# Designing a nanobody against ribosomal protein uS10c

The target was small ribosomal subunit protein uS10c from Cyanidiaceae.

Target sequence: MKIRLKFYSYSAQLVQSSLDQMAQIASQTAQVSKVCLPTKRKIFCVLRSPHVNKDSREHFEIRIHRRLLELKNASAATIDALMKVDLAYGVEVEIQQA

Starting nanobody: QVQLQESGGGLVQAGGSLRLSCAASGRTLWFKTMGWFRQAPGKEREFVAAIRFDEDETKYVDSVKGRFTISRDNSKNTVYLEMNSLKPEDTAVYYCGARRFGVGGRNDEGNFRYWGQGTQVTVSS

Co-folded model of the target and the binder:
Amino acid sequence: MKIRLKFYSYSAQLVQSSLDQMAQIASQTAQVSKVCLPTKRKIFCVLRSPHVNKDSREHFEIRIHRRLLELKNASAATIDALMKVDLAYGVEVEIQQA
Amino acid sequence: QVQLQESGGGLVQAGGSLRLSCAASGRTLWFKTMGWFRQAPGKEREFVAAIRFDEDETKYVDSVKGRFTISRDNSKNTVYLEMNSLKPEDTAVYYCGARRFGVGGRNDEGNFRYWGQGTQVTVSS
């Protein structure tokens, strides 16, 4: 059974540690492959105060870090072990069965 | 696709009881947690009860402790909410929710990814 787990977070540290944690657990019963996906960027422009500084525009960037964990030969035991994992707050995971 | 379907709602008098059911169907029914939320008219959806499948750990909002009991079928596709000693304040649309991963102790609405359509529970005085 082939399964893909897609991880998302605004924290690169959280997404990587969550990926590594799940990969370590899954590797005991399945073949794992780790993939770093392109980071999504959202940029916001906020005008501060023009009377203080004529070049007072500020830009805020939000980055969404993405990782993919692919599992080959996953079993029911693999799924059971993964479902017991408590991921850090702020990490989102999607499951896709290939 | 995952689909959640609630049932068992209805009209009941104060002090009465109801049993809500939520059946999950579809592919990849691998959930860590299922639970119940409710939304009264003009209010935000609030957490009621949840059960973690890996530890059979249950959690309840304080206002329902001792009156409501969440449980699950061993087939693992259905959860139940036994509601006893119902009060008019329990009147709401009750929603079943499910999640696959996440922080185990957090039962915020935003941590649940799959939702049913809701079932109306009305408690008359």
């Amino acid at each position: 059974m082939k399964i893909r787990l897609k991880f998302y977070s605004y924290s690169a540290q959280l997404v990587q540690s969550s990926l590594d944690q799940m990969a370590q657990i899954a590797s005991q019963t399945a073949q794992v492959s780790k993939v770093c996906l392109p980071t999504k960027r959202k940029i916001f422009c906020v005008l501060r105060s023009p009377h203080v500084n004529k070049d007072s525009r500020e830009h805020f960037e939000i980055r969404i870090h993405r990782r993919l964990l692919e599992l080959k030969n996953a079993s029911a035991a693999t799924i059971d072990a993964l479902m017991k994992v408590d991921l850090a707050y702020g990490v989102e995971v999607e499951i896709q069965q290939a | 696709q995952v689909q959640l379907q609630e049932s068992g709602g209805g009209l009941v008098q104060a002090g009465g009881s109801l049993r809500l059911s939520c059946a999950a169907s579809g592919r990849t029914l691998w959930f860590k947690t299922m639970g119940w939320f409710r939304q009264a008219p003009g209010k935000e959806r609030e957490f009621v009860a949840a059960i973690r499948f890996d530890e059979d750990e249950t959690k309840y909002v304080d206002s329902v402790k001792g009156r409501f009991t969440i449980s699950r079928d061993n087939s693992k596709n259905t959860v139940y909410l036994e509601m006893n000693s119902l009060k008019p304040e329990d009147t709401a649309v009750y929603y079943c929710g499910a999640r696959r991963f996440g922080v185990g102790g957090r039962n915020d609405e935003g941590n649940f990814r799959y939702w049913g359509q809701g079932t109306q529970v009305t408690v008359s005085s």

All structures and binding effects here are model predictions, and experiments might show something different.

## Design 1: G102N and R113Q

Under G102N and R113Q, predicted binding was worse. Both positions sat in the nanobody's CDR3 (numbering runs sequentially along each chain, not by an antibody scheme). Neither the start nor the variant could be placed reliably on the target, so contacts offered no explanation. The starting sequence remained the current lead.

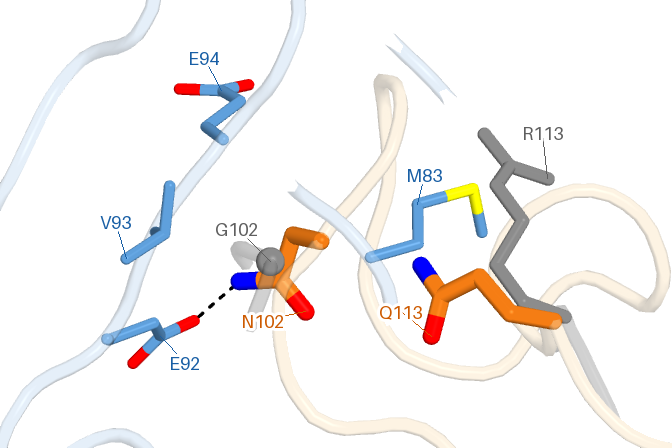
G102N and R113Q, with the old binder laid onto the new pose near target Met83 and Glu92 to Glu94; old side chains are gray, new ones orange and target residues blue. Here and below, any dashes link polar atoms that lie close in one sampled model; only those that persist from model to model count as bonds in the text.

## Design 2: G102F

For G102F, the model expected binding to fall. An aromatic ring in place of flexible glycine left the binding position as uncertain as before, and the substitution was dropped.

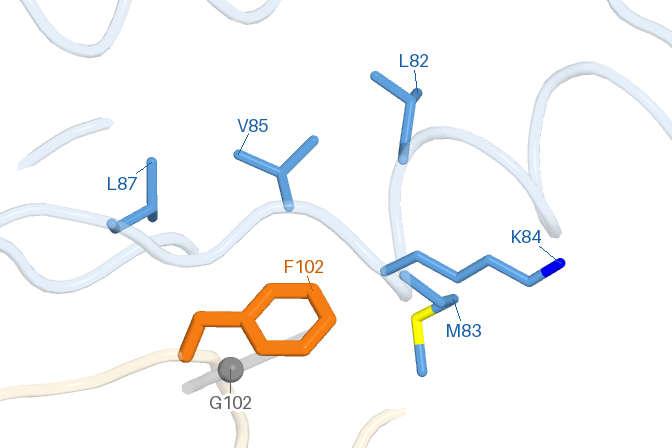
G102F with target Leu82 to Val85 and Leu87.

## Design 3: R106W

After R106W, the computed affinity was lower. This traded a positive charge in CDR3 for a bulky ring, but there was still no dependable complex in which to look for a cause. Arg106 stayed.

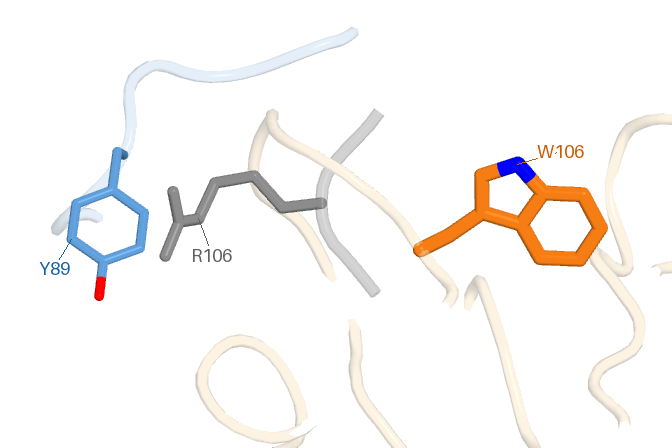
R106W with target Tyr89.

## Design 4: D54R and V103P

The predicted affinity of the D54R and V103P variant came out ahead of the current lead, and a credible pose emerged. In CDR2, Arg54 lay against Asp80, Met83 and Lys84 on a target helix and formed a salt bridge with Asp80. In CDR3, Pro103 rested on Tyr89 in a target loop.

Arginine plausibly suited an acidic spot that would have repelled aspartate, while proline may have stiffened CDR3 and offered the tyrosine a compact nonpolar surface. Neither was tested alone, so the credit belonged to the pair. This became the current lead.

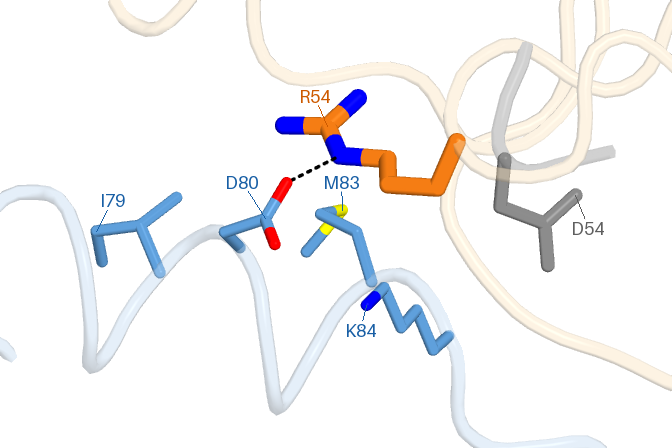
D54R with target Ile79, Asp80, Met83 and Lys84.

## Design 5: K32N

Under K32N, modelled binding was much worse. Lys32 in CDR1 had hydrogen-bonded to the backbone of target Met83, Lys84 and Val85 and formed a salt bridge with Asp86. With asparagine, the model no longer settled on a pose.

The end of a helix exposes carbonyl oxygens that welcome a positive charge, and short, neutral asparagine probably could not stand in for lysine there. Lys32 was kept.

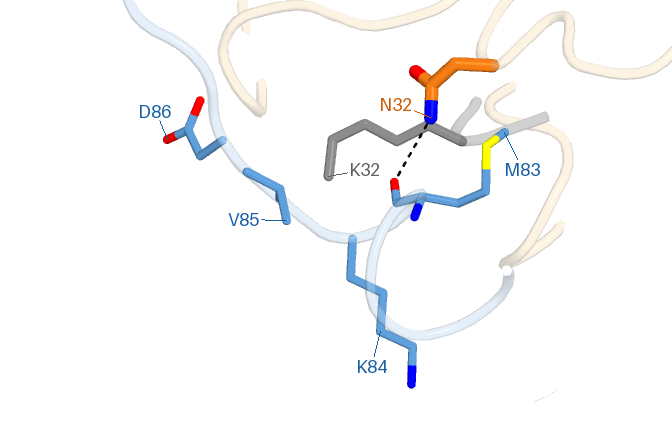
K32N with target Met83 to Asp86.

## Design 6: K32W and R113A

For K32W with R113A, the model expected binding to fall sharply. The pair removed both Lys32's grip on the helix end and the salt bridge from CDR3's Arg113 to target Glu92, and the complex became uncertain. Neither replacement carried a charge, but the loss could not be divided between them. Both were discarded.

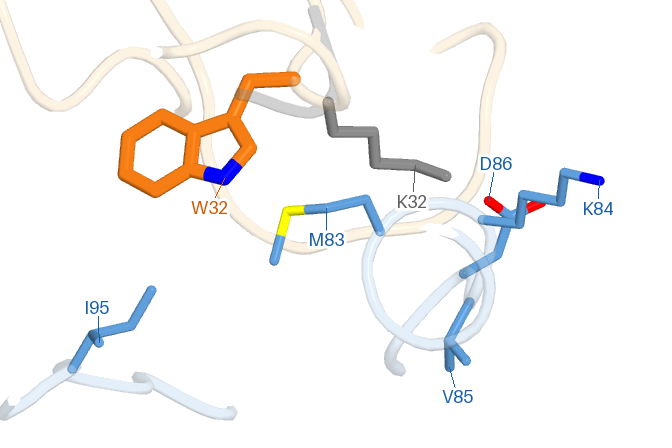
K32W laid onto the earlier pose, with target Met83 to Asp86 and Ile95.

## Design 7: G104R

After G104R, the predicted affinity was about the same. Gly104 in CDR3 had only grazed target Asp86, whereas arginine lay against it and formed a salt bridge. Water and lost side-chain freedom can offset what such a pairing gains, which may have happened here. The current lead was unchanged.

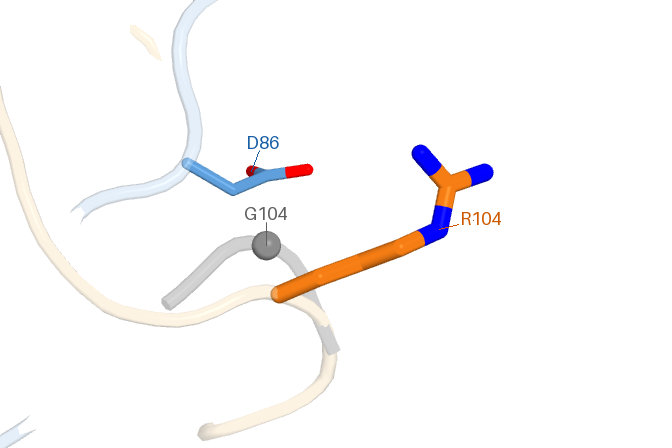
G104R with target Asp86.

## Design 8: K32W and G102R

The computed affinity of the K32W and G102R variant came out far behind the current lead. Lys32's polar contacts were again given up, this time along with Gly102, whose backbone had hydrogen-bonded to that of target Leu87. No reliable pose remained. Either substitution might have been enough to cause this, and neither was kept.

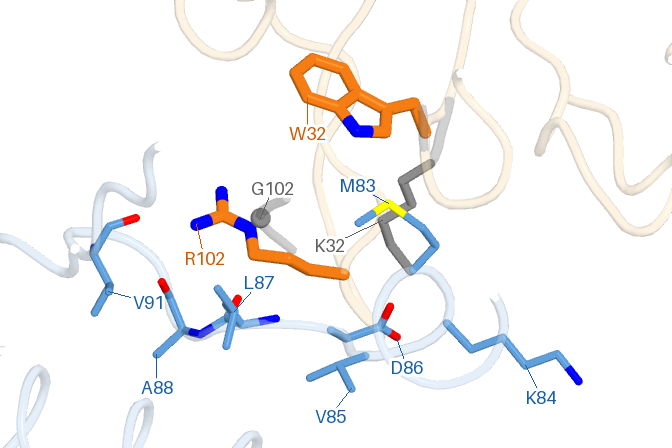
K32W and G102R laid onto the earlier pose, with target Met83 to Ala88 and Val91.

## Design 9: R113E

Under R113E, predicted binding was far worse. The nanobody's Arg113 had paired with Glu92 on a target strand, and with the charge reversed the model could not place the nanobody convincingly. Turning an attraction into a repulsion was the likely cause, consistent with the poor results of the paired designs that put glutamine or alanine here. Arg113 stayed.

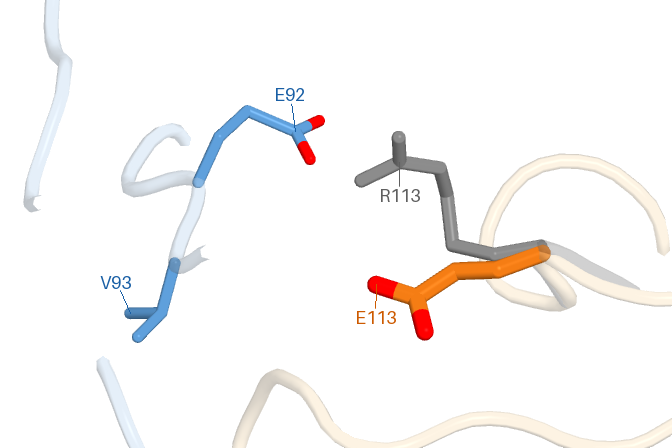
R113E laid onto the earlier pose, with target Glu92 and Val93.

## Design 10: G102L

For G102L, the model expected a large drop in binding. The nanobody's Gly102 had made a backbone hydrogen bond with target Leu87, but the leucine variant had no well-defined pose. Since phenylalanine had also fared poorly, the loop probably needed glycine's small size or its freedom to bend. Glycine was retained.

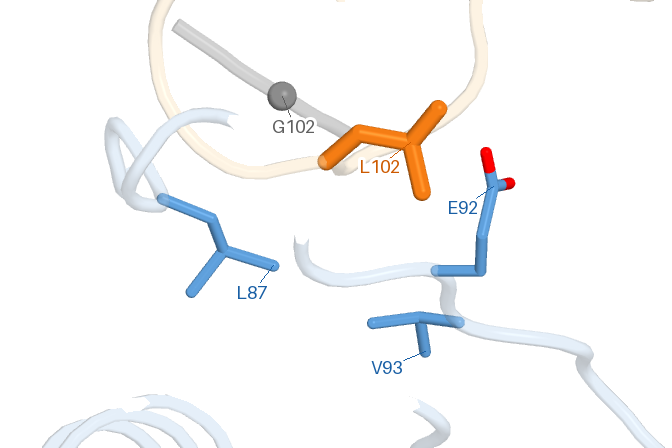
G102L laid onto the earlier pose, with target Leu87, Glu92 and Val93.

## Design 11: F101L

After F101L, the predicted affinity was much higher. Phe101 in CDR3 had nestled among target Met22, Met83, Leu87, Val93 and Ile95. Leucine kept Met83, Val93 and Ile95 and added a backbone hydrogen bond with Val93.

The nanobody also shifted. In CDR1, Thr28 gained a backbone hydrogen bond with target Gln97 and Leu29 met Glu94, although Arg27 came near the like-charged Arg4. Trp30 left target Met1, and Lys32 lost its bonds to Met83 and Lys84.

The smaller side chain may have let the nanobody's backbone settle against the target strand, a fit worth more than the ring's wider reach. This became the current lead.

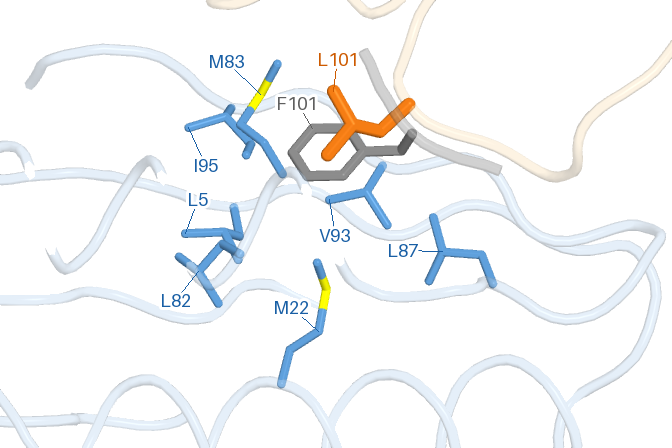
F101L with target residues including Met22, Met83, Leu87, Val93 and Ile95.

## Design 12: W30F

The modelled affinity of the W30F variant came out about even with the current lead. Trp30 in CDR1 had covered target Ile3, Ile79, Met83 and Ile95 to Gln97, with a backbone hydrogen bond to Ile95. Phenylalanine kept only the packing against Ile79, Met83 and Ile95.

Its neighbours rearranged, perhaps compensating. Arg27 took over Thr28's backbone bond to target Gln97, and Thr28 replaced Leu29 against Glu94, adding a hydrogen bond. Trp30 stayed.

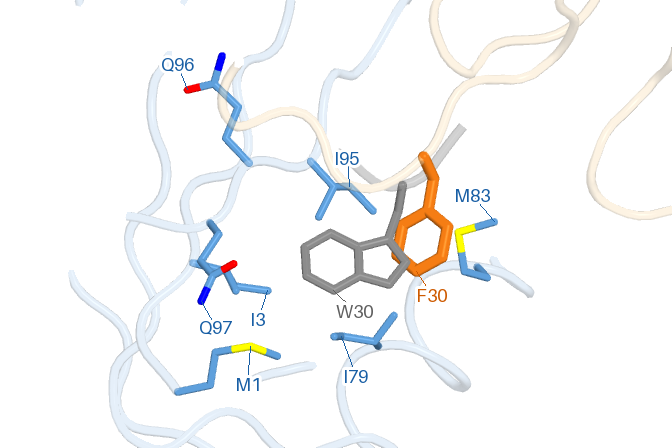
W30F with target residues including Ile3, Ile79, Met83 and Ile95.

## Design 13: T28I and G102I

Under T28I and G102I, computed binding was much worse, and the pose became unreliable. The nanobody's Thr28 had been bonded through its backbone to target Gln97, while Gly102 only brushed Leu87, Val91 and Glu92. The earlier results at position 102 made crowding there a reasonable suspicion, but T28I was never tested alone. Both were dropped.

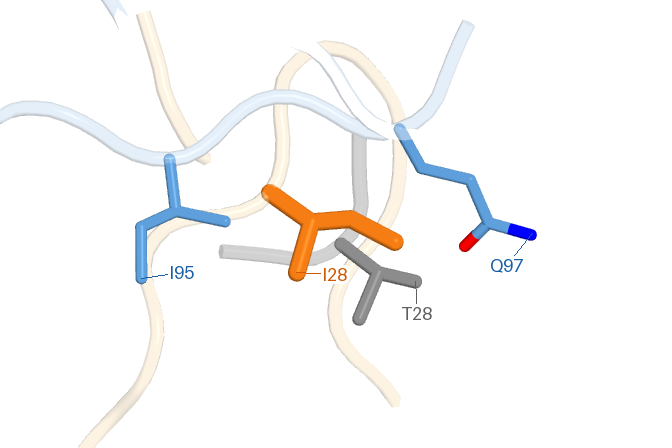
T28I with target Ile95 and Gln97.

## Design 14: R100T

For R100T, the model expected binding to fall steeply. Arg100 in CDR3 had lain against target Tyr8 and Glu92, forming a salt bridge with the latter. Threonine instead hydrogen-bonded to the backbone of Val93 and touched Glu94. CDR1 gained contacts with target Met1, Gln96 and Gln97, while Leu29 lost Glu94.

The new contacts apparently could not replace a long, positive side chain on this acidic stretch. Arg100 was kept.

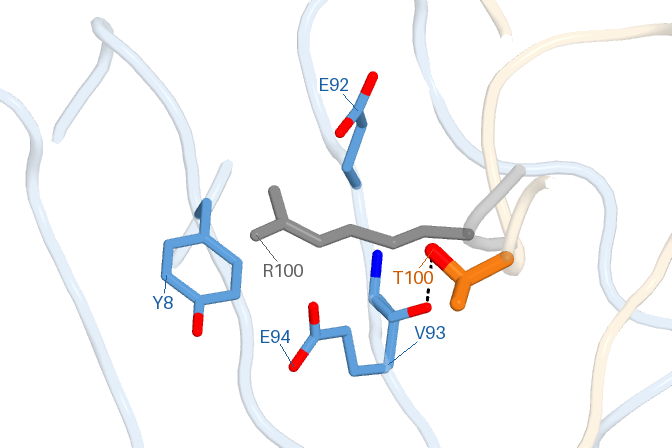
R100T with target Tyr8 and Glu92 to Glu94.

## Design 15: G104R

After G104R, now on a lead carrying Leu101, the predicted affinity was higher. Neither glycine nor arginine made a lasting target contact here. Elsewhere, Lys32 regained its hydrogen bond to the backbone of target Met83, and Arg27 packed against Gln96 while approaching the like-charged Lys6.

The contacts did not clearly explain the gain, which may have come indirectly through loop shape or overall charge. A substitution that had been neutral on an earlier lead was now carried forward.

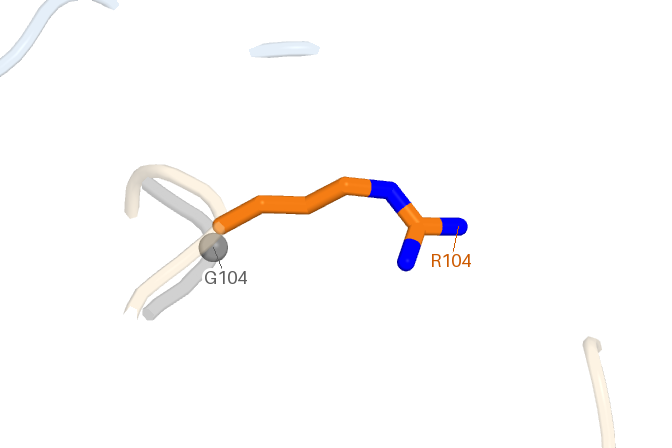
G104R, with no target residue close enough to be drawn.

## Design 16: W30F

The predicted affinity of the W30F variant, this time with Arg104 present, came out behind the current lead. Trp30 had touched target Met1, Ile3, Ile79 and Ile95 to Gln97, bonding to Ile95 through its backbone. Phenylalanine again touched only Ile79, Met83 and Ile95.

CDR1 rearranged much as before, but Arg27 also lost a hydrogen bond to target Gln96. This lead may simply have had more to lose from the smaller ring. Trp30 was retained.

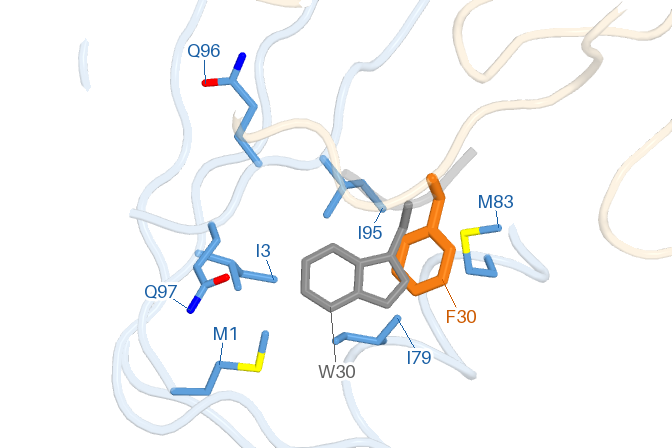
W30F with target residues including Met1, Ile3, Ile79 and Ile95 to Gln97.

## Design 17: L29E

Under L29E, modelled binding was far worse. Leu29 in CDR1 had rested on target Glu94 and Gln96. Glutamate hydrogen-bonded to Gln97 instead, and the nanobody shifted. Trp30 picked up contacts with target Leu5, Met83 and Gln97, but Arg27 lost its hold on Gln96.

A negative charge beside Glu94, together with the loss of leucine's packing, probably drove the move. The substitution was rejected.

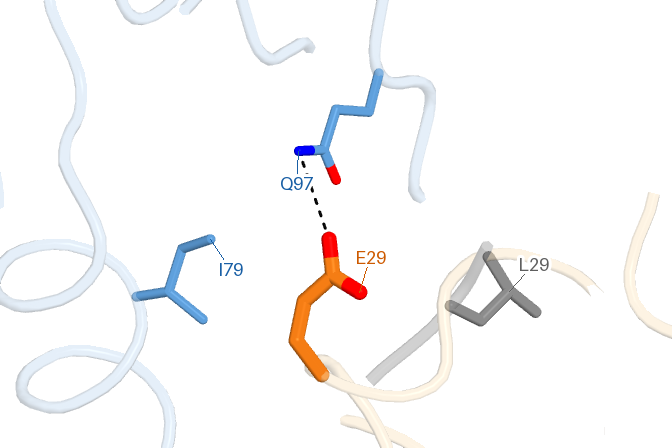
L29E, with the old binder laid onto the new pose near target Ile79 and Gln97.

## The final design

The best was design 15, carrying D54R, F101L, V103P and G104R. It was predicted to bind far better than the start, with moderate confidence in the modelled interface.

Final nanobody: QVQLQESGGGLVQAGGSLRLSCAASGRTLWFKTMGWFRQAPGKEREFVAAIRFREDETKYVDSVKGRFTISRDNSKNTVYLEMNSLKPEDTAVYYCGARRLGPRGRNDEGNFRYWGQGTQVTVSS

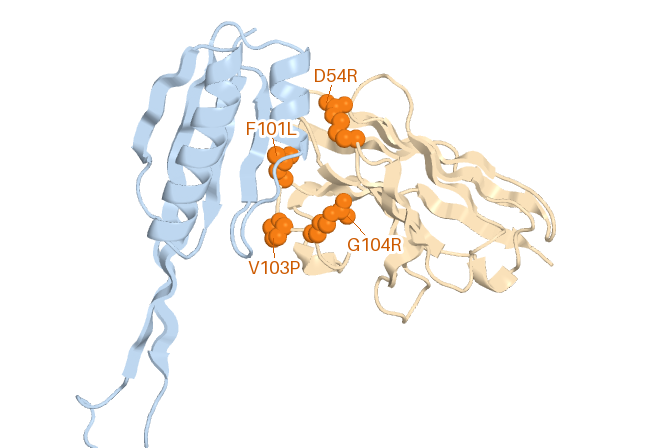
The final complex, with the target pale blue, the binder pale orange and side chains that differ from the start as orange spheres.

## What this target wanted from a binder

The predictions favored backbone pairing along the target's last strand, with nanobody Leu101 bonded to Val93, Trp30 to Ile95 and Thr28 to Gln97. Hydrophobic side chains covered the adjoining patch around target Ile79, Met83, Val93 and Ile95. Size mattered by position: leucine clearly beat phenylalanine at 101, while tryptophan matched or beat it at 30.

Around that patch, the model preferred long, positive side chains: nanobody Arg100 and Arg113 at target Glu92, and Lys32 at the helix end near Met83. Arg54 at target Asp80 and Pro103 at Tyr89 were favored as a pair. Arg104 helped only once Leu101 was present, and without a steady contact of its own.

The predictions argued against acidic residues at nanobody positions 29 and 113, which faced target glutamates, and against giving up the positive side chains at 32 and 100. They also favored leaving Gly102 alone, since every design that gave it a side chain fell behind.